The surface this binder covers lies mostly on helices of the target, an HTH asnC-type domain-containing protein. One stretch of it is rich in acidic side chains, with small alanines between them. Beside it is a greasier strip that runs into a loop, and near that an aspartate and an arginine sit close together. A binder here meets negative charge, small flat patches and a little exposed grease, all within a short distance.

The binder is a nanobody, a single antibody domain that reaches its target through three loops: CDR1, CDR2 and CDR3. Its residues are numbered straight along the chain, not by an antibody scheme. Every structure and every effect on binding described here was computed by a structure prediction model; none was measured.

Target sequence: MTTRIELDALDKLLIRLLQQDGRASYTDLGKEAGLSAPAVRARVQRLIERGLLEFAAVTDPMKLGLPVMALLAIKVDGGLPEIIAALEDIDSVIYLVSTAGSHDLFAEVVCRTMDELSTVINDRIRTVPGVRTVESFPYFGIHVHRFTWDIPD

Starting nanobody: DVQLVESGGGLVQPGGSLRLSCAYSGSTFRIYAVDWYRQAPGKERELVAGILLRKKPSADSTNYADSVKGRFTISRDSAKNTVYLQMNSLKPEDTAVYYCNARGVPEGLHGDYWGQGTQVTVSS

Predicted starting complex, target first:
Amino acid sequence: MTTRIELDALDKLLIRLLQQDGRASYTDLGKEAGLSAPAVRARVQRLIERGLLEFAAVTDPMKLGLPVMALLAIKVDGGLPEIIAALEDIDSVIYLVSTAGSHDLFAEVVCRTMDELSTVINDRIRTVPGVRTVESFPYFGIHVHRFTWDIPD
Amino acid sequence: DVQLVESGGGLVQPGGSLRLSCAYSGSTFRIYAVDWYRQAPGKERELVAGILLRKKPSADSTNYADSVKGRFTISRDSAKNTVYLQMNSLKPEDTAVYYCNARGVPEGLHGDYWGQGTQVTVSS
């Protein structure tokens, strides 16, 4: 289990502001937080170094020509760590989790075409030793896709 | 195609050390696991040590046979496409041909590759 990082009220405020605008300047954040820009920079850098905060651009796969998305529910026989290592470097796999329940792994894939999806499933995933079954759930639409969340007090 | 080349074997006295190398070359493919096996005369091939190669080297994981824990260390050099087996405190029981096994997904298909083996002899 990941250890919870201790955050003070100013850290939490900065995180909330950055989730609203990831391009906010340290000067503007400082005005909101009552901190100097160097003090904001120090706090933000600490959050990055501890692995809590990361900056990334988020794009729409449909508009990038990647309209085929699916959830793959995978059952395995054998060593789960090796299967995860085999799957993690497949470029079209954008999300890979181990689960409790009837399946061992969920993988989310993004592809250009149904033909590419078929190739990923049958040639890249099913061929990994220990992968027993792959059940695919191609998406009709994505209605919520969120990378922000409320910060517990 | 893809070739695996083991090297570093030889004759060594008990208590000595050797470092085996497993280097690969050939067609582009991603390796996600490398194992060292050994086979002594009249015995079955046995796993000695393995490494799972993660995208970030800091996330690599290793495993060892009980008979070599604390004496052998598996590691990698990503820049050289090479996995090493550092063997310390060698015993006569470690005498065997050592084989490298690499697994990867070249061009979307799982592949598994073996080297030719390198002889390790531990004797006075």
């Amino acid at each position: 289990m990941t250890t919870r990082i201790e955050l003070d009220a100013l850290d939490k405020l900065l995180i909330r502001l950055l989730q609203q605008d990831g391009r906010a300047s340290y000067t503007d954040l400082g005005k909101e937080a009552g901190l100097s820009a160097p003090a904001v920079r120090a706090r933000v850098q600490r959050l990055i170094e501890r692995g809590l905060l990361e900056f990334a651009a988020v794009t729409d796969p449909m508009k990038l020509g990647l309209p085929v998305m699916a959830l793959l529910a995978i059952k395995v026989d054998g060593g789960l760590p090796e299967i995860i290592a085999a799957l993690e470097d497949i470029d079209s796999v954008i999300y890979l989790v181990s689960t409790a329940g009837s399946h061992d792994l969920f993988a989310e894939v993004v592809c250009r075409t149904m033909d590419e999806l078929s190739t990923v499933i049958n040639d890249r995933i099913r061929t990994v030793p220990g992968v027993r079954t792959v059940e695919s759930f191609p998406y009709f639409g994505i209605h919520v896709h969120r990378f922000t969340w409320d910060i517990p007090d | 195609d893809v070739q695996l080349v083991e090297s570093g074997g030889g004759l060594v006295q008990p208590g000595g050390s050797l470092r085996l190398s497993c280097a690969y070359s050939g067609s582009t493919f991603r390796i996600y696991a490398v194992d060292w096996y050994r086979q002594a005369p009249g015995k079955e091939r046995e796993l000695v040590a393995g490494i799972l190669l993660r995208k970030k080297p800091s996330a690599d994981s290793t495993n060892y046979a009980d008979s070599v824990k604390g004496r052998f260390t598996i590691s990698r050099d990503s820049a050289k496409n090479t996995v090493y087996l550092q063997m310390n405190s060698l015993k006569p029981e470690d005498t065997a041909v050592y084989y490298c096994n690499a697994r990867g997904v070249p061009e979307g298909l799982h592949g598994d590759y073996w080297g030719q083996g390198t002889q390790v002899t531990v004797s006075s």

In the starting model, CDR1 placed Arg30 against the target's Asp89 and Tyr32 over the target's Glu82, Ala85 and Ala86. In CDR2, Leu52 lay on the target's Pro81 and Glu82, Arg54 paired its charge with the target's Glu88, and Lys55 made a backbone hydrogen bond to that same glutamate. In CDR3, Arg103 formed a salt bridge with the target's Glu82, Leu109 rested on the target's Asp123, and His110 sat against the target's Thr127 and Pro129.

Each round below changed the best design so far, and a mutation was carried forward only if the new design was predicted to be better.

## Round 1: H110Y

This mutation exchanged a CDR3 histidine for tyrosine, a larger aromatic residue. His110 had been in contact with the target's Thr127 and Pro129. The change was predicted to be harmless, with no gain to justify keeping it, so the starting design stayed in place. Tyr110 touched the same two target residues, which fits the flat result.

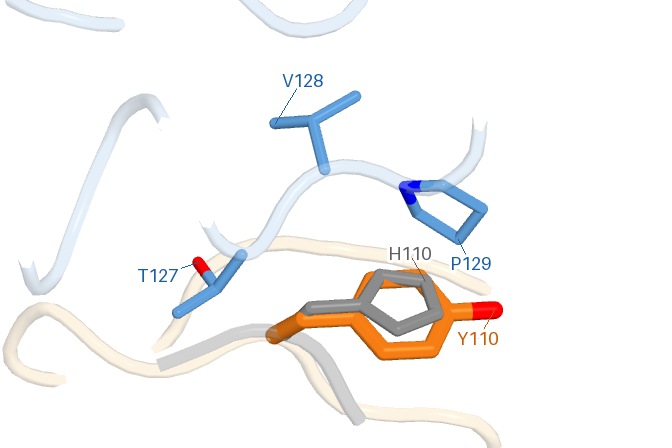
H110Y, with the old side chain in gray, the new one in orange and the target's Thr127, Val128 and Pro129 in blue. Here and below, any dashes link polar atoms that lie close in one sampled model; the text counts only contacts that most of the models share.

## Round 2: L52I + V105L + E107Q + L109S

One CDR2 mutation came with three in CDR3. Leu52 lay on the target's Pro81 and Glu82. Val105 only grazed the target's Ala86 and Arg124, Glu107 had no steady partner, and Leu109 rested on the target's Asp123.

Together the four were predicted to be helpful, and all were carried forward. Ile52 kept its predecessor's contacts, while Leu105 now reached the target's Ile90 and Val128. Gln107 and Ser109 made only slight contact, with the target's Arg124 and Asp123 respectively. Elsewhere, Arg30 gained a salt bridge with the target's Glu88, Ala33 met the target's Glu82, and His110 let go of Thr127. The longer greasy side chain at 105 may have contributed, but the round can't separate the four.

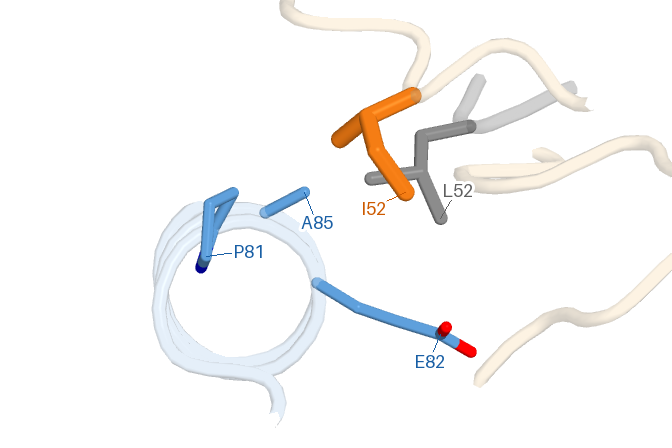
L52I beside the target's Pro81, Glu82 and Ala85.

## Round 3: R30H + Y32L + L105K + S109H

Arg30 now bridged to the target's Glu88 and Asp89 and hydrogen-bonded to the backbone of Ala85. Tyr32 covered the target's Glu82, Ala85 and Ala86, Leu105 lay on Ile90 and Val128, and Ser109 brushed Asp123.

The combination was predicted to be severely harmful and was dropped. The model could no longer place the binder with confidence, so there are no new contacts to interpret. A charged lysine facing the target's greasy Ile90 and Val128 is one plausible contributor, though four changes at once leave the blame shared.

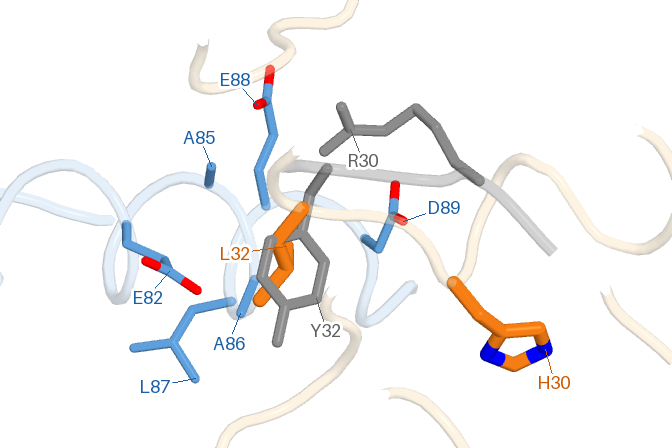
R30H and Y32L, laid onto the earlier design's pose, near the target's Glu82, Ala85, Ala86, Leu87, Glu88 and Asp89.

## Round 4: H110Y

The histidine-to-tyrosine change came up again, this time with Leu105 and Ser109 as neighbors. His110 was now touching only the target's Pro129.

Once more the mutation was predicted to be harmless, and the best design so far kept its histidine. Tyr110 did regain Thr127, through both side-chain contact and a backbone hydrogen bond, and Ser109 hydrogen-bonded to the backbone of the target's Asp123. These added contacts brought no predicted benefit, and the model offers no clear reason why.

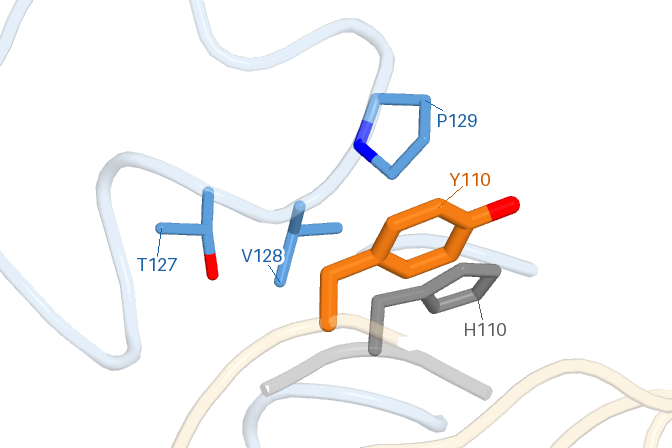
H110Y in the round 2 background, with the target's Thr127, Val128 and Pro129.

## Round 5: R30Y + I52K + R54N + G108E

Arg30 and Arg54 both formed salt bridges with the target's Glu88, and Arg30 formed another with Asp89. Ile52 lay on the target's Pro81 and Glu82, and Gly108 lightly touched Asp123 and Arg124.

A large predicted loss followed: the set was strongly harmful, the binding pose became uncertain, and nothing was kept. Two positive charges facing acidic residues had been removed, which probably hurt, but the separate effects can't be told apart.

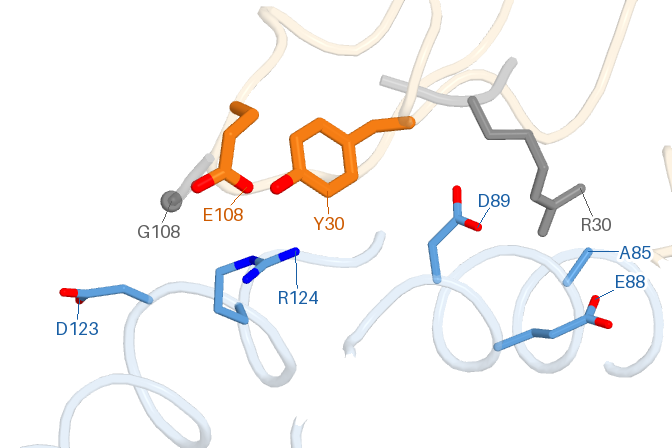
R30Y and G108E, laid onto the earlier design's pose, near the target's Ala85, Glu88, Asp89, Asp123 and Arg124.

## Round 6: S109G

Here a single CDR3 serine gave way to glycine, which has no side chain. Ser109 had made only light contact with the target's Asp123.

The mutation was predicted to be helpful, and Gly109 joined the best design so far. Its backbone now hydrogen-bonded to the backbone of the target's Asp123. Leu105 and His110 gained backbone hydrogen bonds to Arg124 and Thr127, and His110 also regained side-chain contact with Thr127. Glycine's small size and flexibility probably let the loop settle closer to the target.

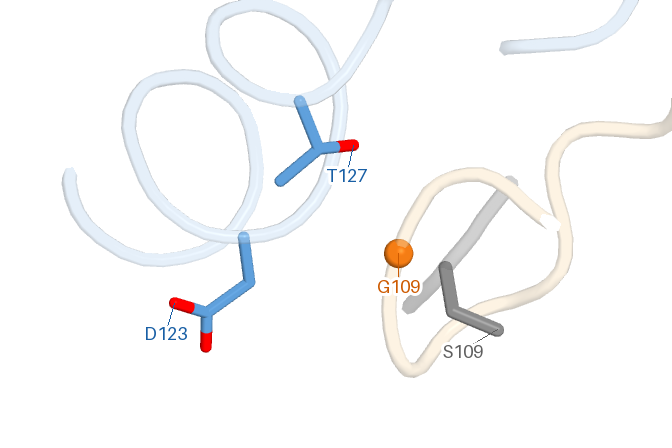
S109G beside the target's Asp123 and Thr127.

## Round 7: R30L + Y32D + A33L + L53N

Three of these mutations were in CDR1 and one in CDR2. Arg30 held the target's Glu88 and Asp89, Tyr32 covered Glu82, Ala85 and Ala86, Ala33 sat against Glu82, and Leu53 just reached Ala85.

The prediction was severely harmful, with no reliable pose, and the set was discarded. Asp32 would bring a negative charge toward the target's Glu82, a likely source of repulsion, but its share of the loss is unknown.

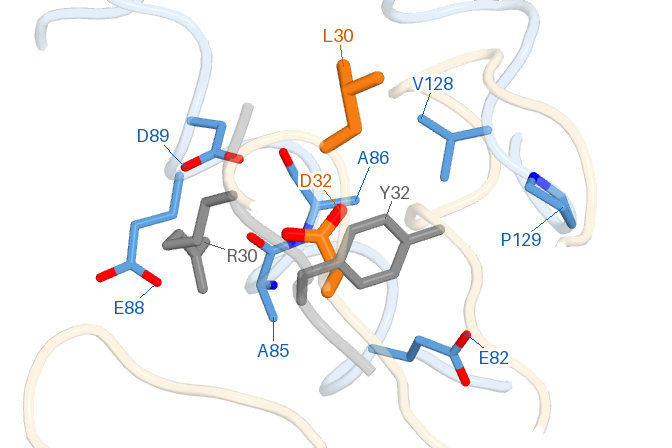
R30L and Y32D, laid onto the earlier design's pose, near the target's Glu82, Ala85, Ala86, Glu88, Asp89, Val128 and Pro129.

## Round 8: H110Y

The same exchange was modelled a third time, now next to Gly109. His110 already touched the target's Thr127 and Pro129 and made a backbone hydrogen bond to Thr127.

This time it was predicted to be helpful, and Tyr110 was carried forward. The contacts were the same in kind as before, so they don't explain the gain. What differed from round 4 was glycine at 109, which suggests that the value of tyrosine depends on the shape of the loop around it.

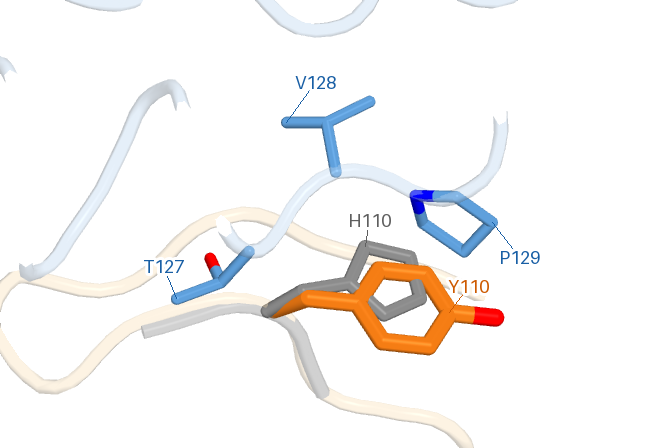
H110Y in the Gly109 background, with the target's Thr127, Val128 and Pro129.

## Round 9: K55I + L105A + G108D + G109A

Lys55 hydrogen-bonded to the target's Glu88 through both its backbone and its side chain. Leu105 touched the target's Ala86, Ile90, Arg124 and Val128, with a backbone hydrogen bond to Arg124. Gly108 skimmed Asp123, and Gly109 held that residue's backbone.

The four together were predicted to be highly harmful, leaving no dependable pose, and none was retained. Trimming leucine to alanine removes much of the greasy surface facing Ile90 and Val128, which may be part of the cause.

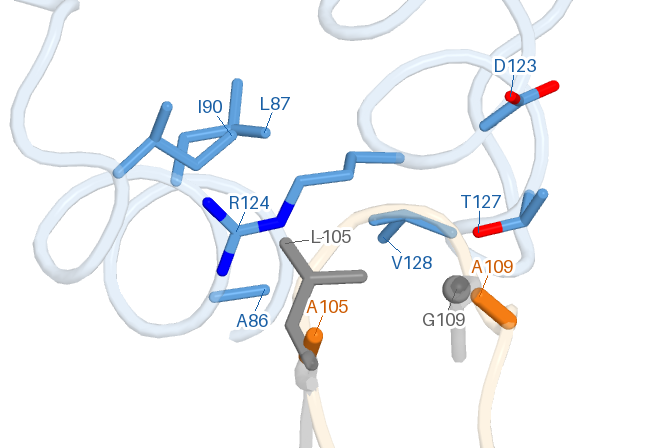
L105A and G109A, laid onto the earlier design's pose, near the target's Ala86, Leu87, Ile90, Asp123, Arg124, Thr127 and Val128.

## Round 10: G108L

This round changed one glycine to leucine. Gly108 had only skimmed the target's Asp123.

Despite that slight contact, the mutation was predicted to be severely harmful, and glycine stayed. The model lost its confident placement of the binder. Since this was the only change, the loss belongs to it: the likeliest reason is that a bulky side chain doesn't fit at this point in the loop.

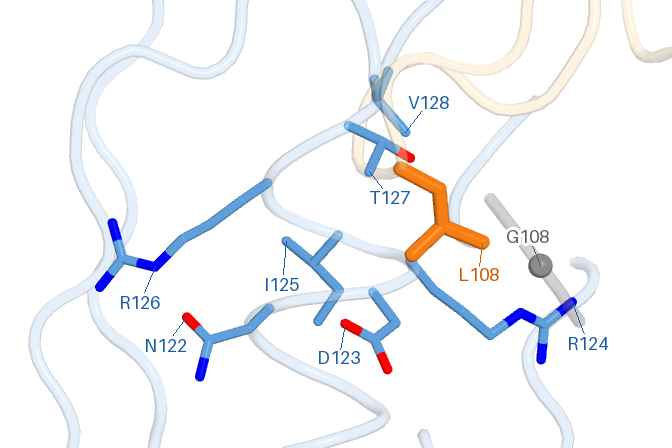
G108L, laid onto the earlier design's pose, near the target's Asn122 through Val128.

## Round 11: Y110V

Valine, smaller and not aromatic, took the place of Tyr110, which touched the target's Thr127 and Pro129 and made a backbone hydrogen bond to Thr127.

The swap was predicted to be harmful, plainly though not drastically, so tyrosine remained. Val110 touched only Pro129. Nearby, Leu105 lost Ala86, and the backbone hydrogen bonds from Pro106 to Arg124 and from Gly109 to Asp123 disappeared. The smaller side chain probably covers too little of the target to hold this end of the loop.

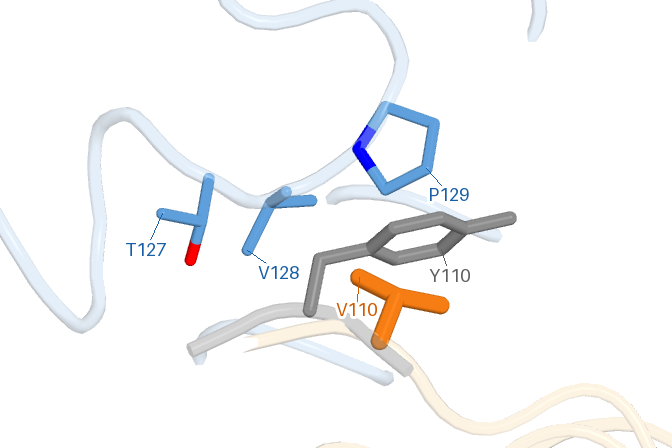
Y110V beside the target's Thr127, Val128 and Pro129.

## Round 12: Y32M + I52L + R54H + P106A

Tyr32 covered the target's Glu82, Ala85 and Ala86, and Ile52 lay on Pro81 and Glu82. Arg54 paired with Glu88, and Pro106 made a backbone hydrogen bond to Arg124.

As a group, these mutations were predicted to be very harmful. No trustworthy pose remained, and the best design so far was unchanged. Histidine carries less positive charge than arginine, so a weaker pull on Glu88 may have played a part. I52L alone merely restored the starting residue, which makes it a less obvious suspect.

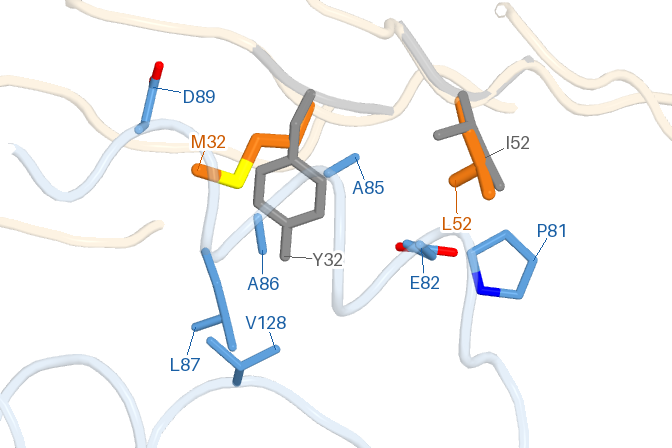
Y32M and I52L, laid onto the earlier design's pose, near the target's Pro81, Glu82, Ala85, Ala86, Leu87, Asp89 and Val128.

## Round 13: R30K + I52N + L105M + Y110L

Arg30 bridged to the target's Glu88 and Asp89, and Ile52 lay on Pro81 and Glu82. Leu105 filled the area around Ala86, Ile90, Arg124 and Val128, and Tyr110 met Thr127 and Pro129.

The predicted effect was again severely harmful, the pose was lost, and all four were rejected. Lysine keeps the positive charge at 30, so loss of charge can't be the explanation there. Polar asparagine in place of greasy isoleucine is one possible factor among several.

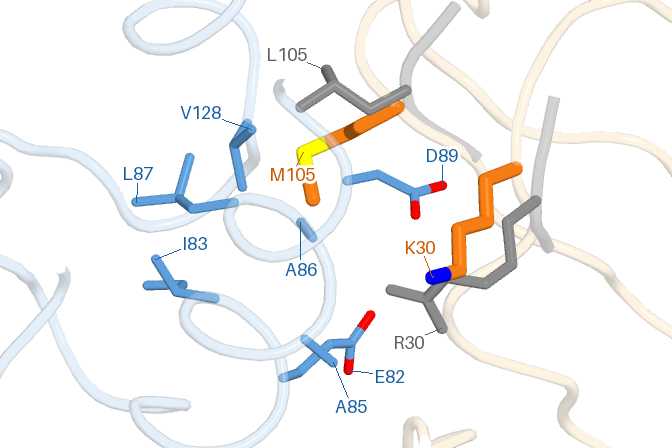
R30K and L105M, laid onto the earlier design's pose, near the target's Glu82, Ile83, Ala85, Ala86, Leu87, Asp89 and Val128.

## Round 14: Q107R

Gln107 in CDR3 made slight contact with the target's Asp123 and Arg124. Arginine is longer and positively charged.

The substitution was predicted to be harmless, and with no improvement on offer, glutamine stayed. Arg107 brushed the same two target residues. With an acid and a base both close by, the added charge may find attraction and repulsion in similar measure.

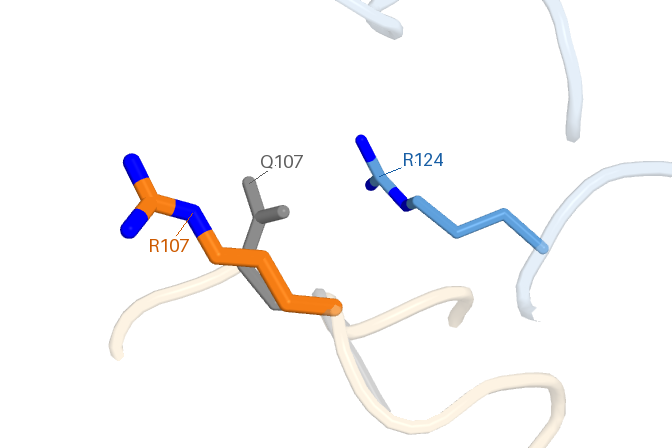
Q107R beside the target's Arg124.

## Round 15: L105E

Leu105 touched the target's Ala86, Ile90, Arg124 and Val128. Glutamate put a negative charge in its place.

The mutation was predicted to be severely harmful, and leucine was kept. Glu105 did form a salt bridge with the target's Arg124, but it also came near the like-charged Asp89 and lost its hold on Ala86, Ile90 and Val128. Backbone hydrogen bonds from Pro106, Gly109 and Tyr110 vanished too. One new salt bridge apparently couldn't repay the lost greasy contact.

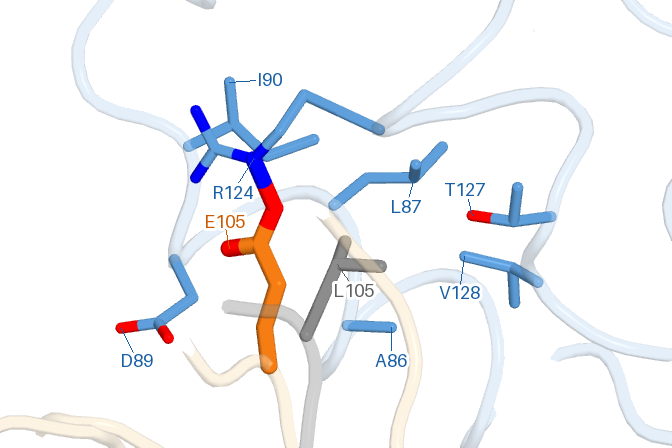
L105E among the target's Ala86, Leu87, Asp89, Ile90, Arg124, Thr127 and Val128.

## Round 16: G108Y

Gly108, still only skimming the target's Asp123, was replaced by the large aromatic tyrosine.

This too was predicted to be severely harmful, and glycine held its place. Tyr108 made hydrogen bonds to the target's Asp89 and Arg124, yet the whole pose shifted. Lys55 and Lys56 found new salt bridges with the target's Asp91 and Glu54, while Tyr32 lost Ala86, Ala33 lost Glu82 and Leu105 lost Ile90. The side chain's bulk probably pushed the loop out of its earlier fit.

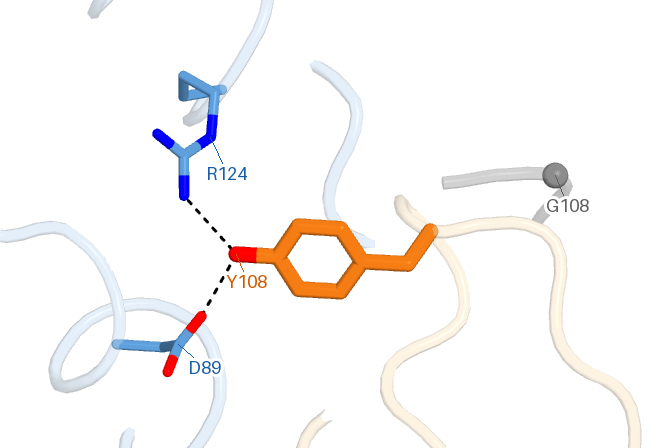
G108Y, with the old binder laid onto the new pose, near the target's Asp89 and Arg124.

## The best design

The best design is the one reached in round 8. It differs from the start by L52I + V105L + E107Q + L109G + H110Y. It was predicted to be far better than the starting nanobody, with moderate confidence in the modelled interface.

Final nanobody: DVQLVESGGGLVQPGGSLRLSCAYSGSTFRIYAVDWYRQAPGKERELVAGIILRKKPSADSTNYADSVKGRFTISRDSAKNTVYLQMNSLKPEDTAVYYCNARGLPQGGYGDYWGQGTQVTVSS

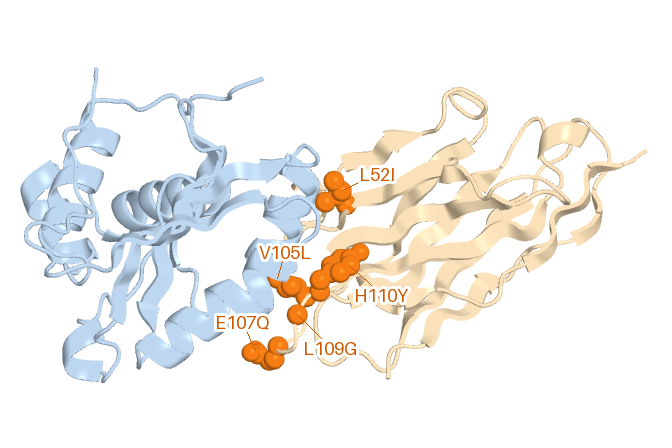
The whole final complex, with the target in pale blue, the binder in pale orange and the side chains that differ from the start as orange spheres.

## What this target wants from a binder

The predictions favor positive charge from CDR1 and CDR2 against the acidic helix. Arg30, Arg54 and Lys55 all engage the target's Glu88, and Arg30 also reaches Asp89. Arg103, never varied, pairs with Glu82. Tyr32 and a greasy residue at 52 cover the ground between. Every later change at 30, 32, 52, 54 or 55 came in a group that failed, so keeping these residues is the cautious choice, not a proven need for each one.

The clearest lessons lie in CDR3. Position 105 favors a greasy side chain of leucine's size against Ala86, Ile90 and Val128; glutamate failed there on its own. Position 108 favors glycine, since leucine and tyrosine each failed alone. At 109, glycine improved on serine. Position 110 favors tyrosine over valine, although tyrosine beat histidine only once Gly109 was present. Position 107 tolerates either glutamine or arginine.

What to avoid, then, is bulk at 108, charge at 105 and a small side chain at 110. New polar contacts are not enough by themselves: two of the severe predicted losses came with fresh hydrogen bonds or salt bridges, but at the cost of contacts the loop already had.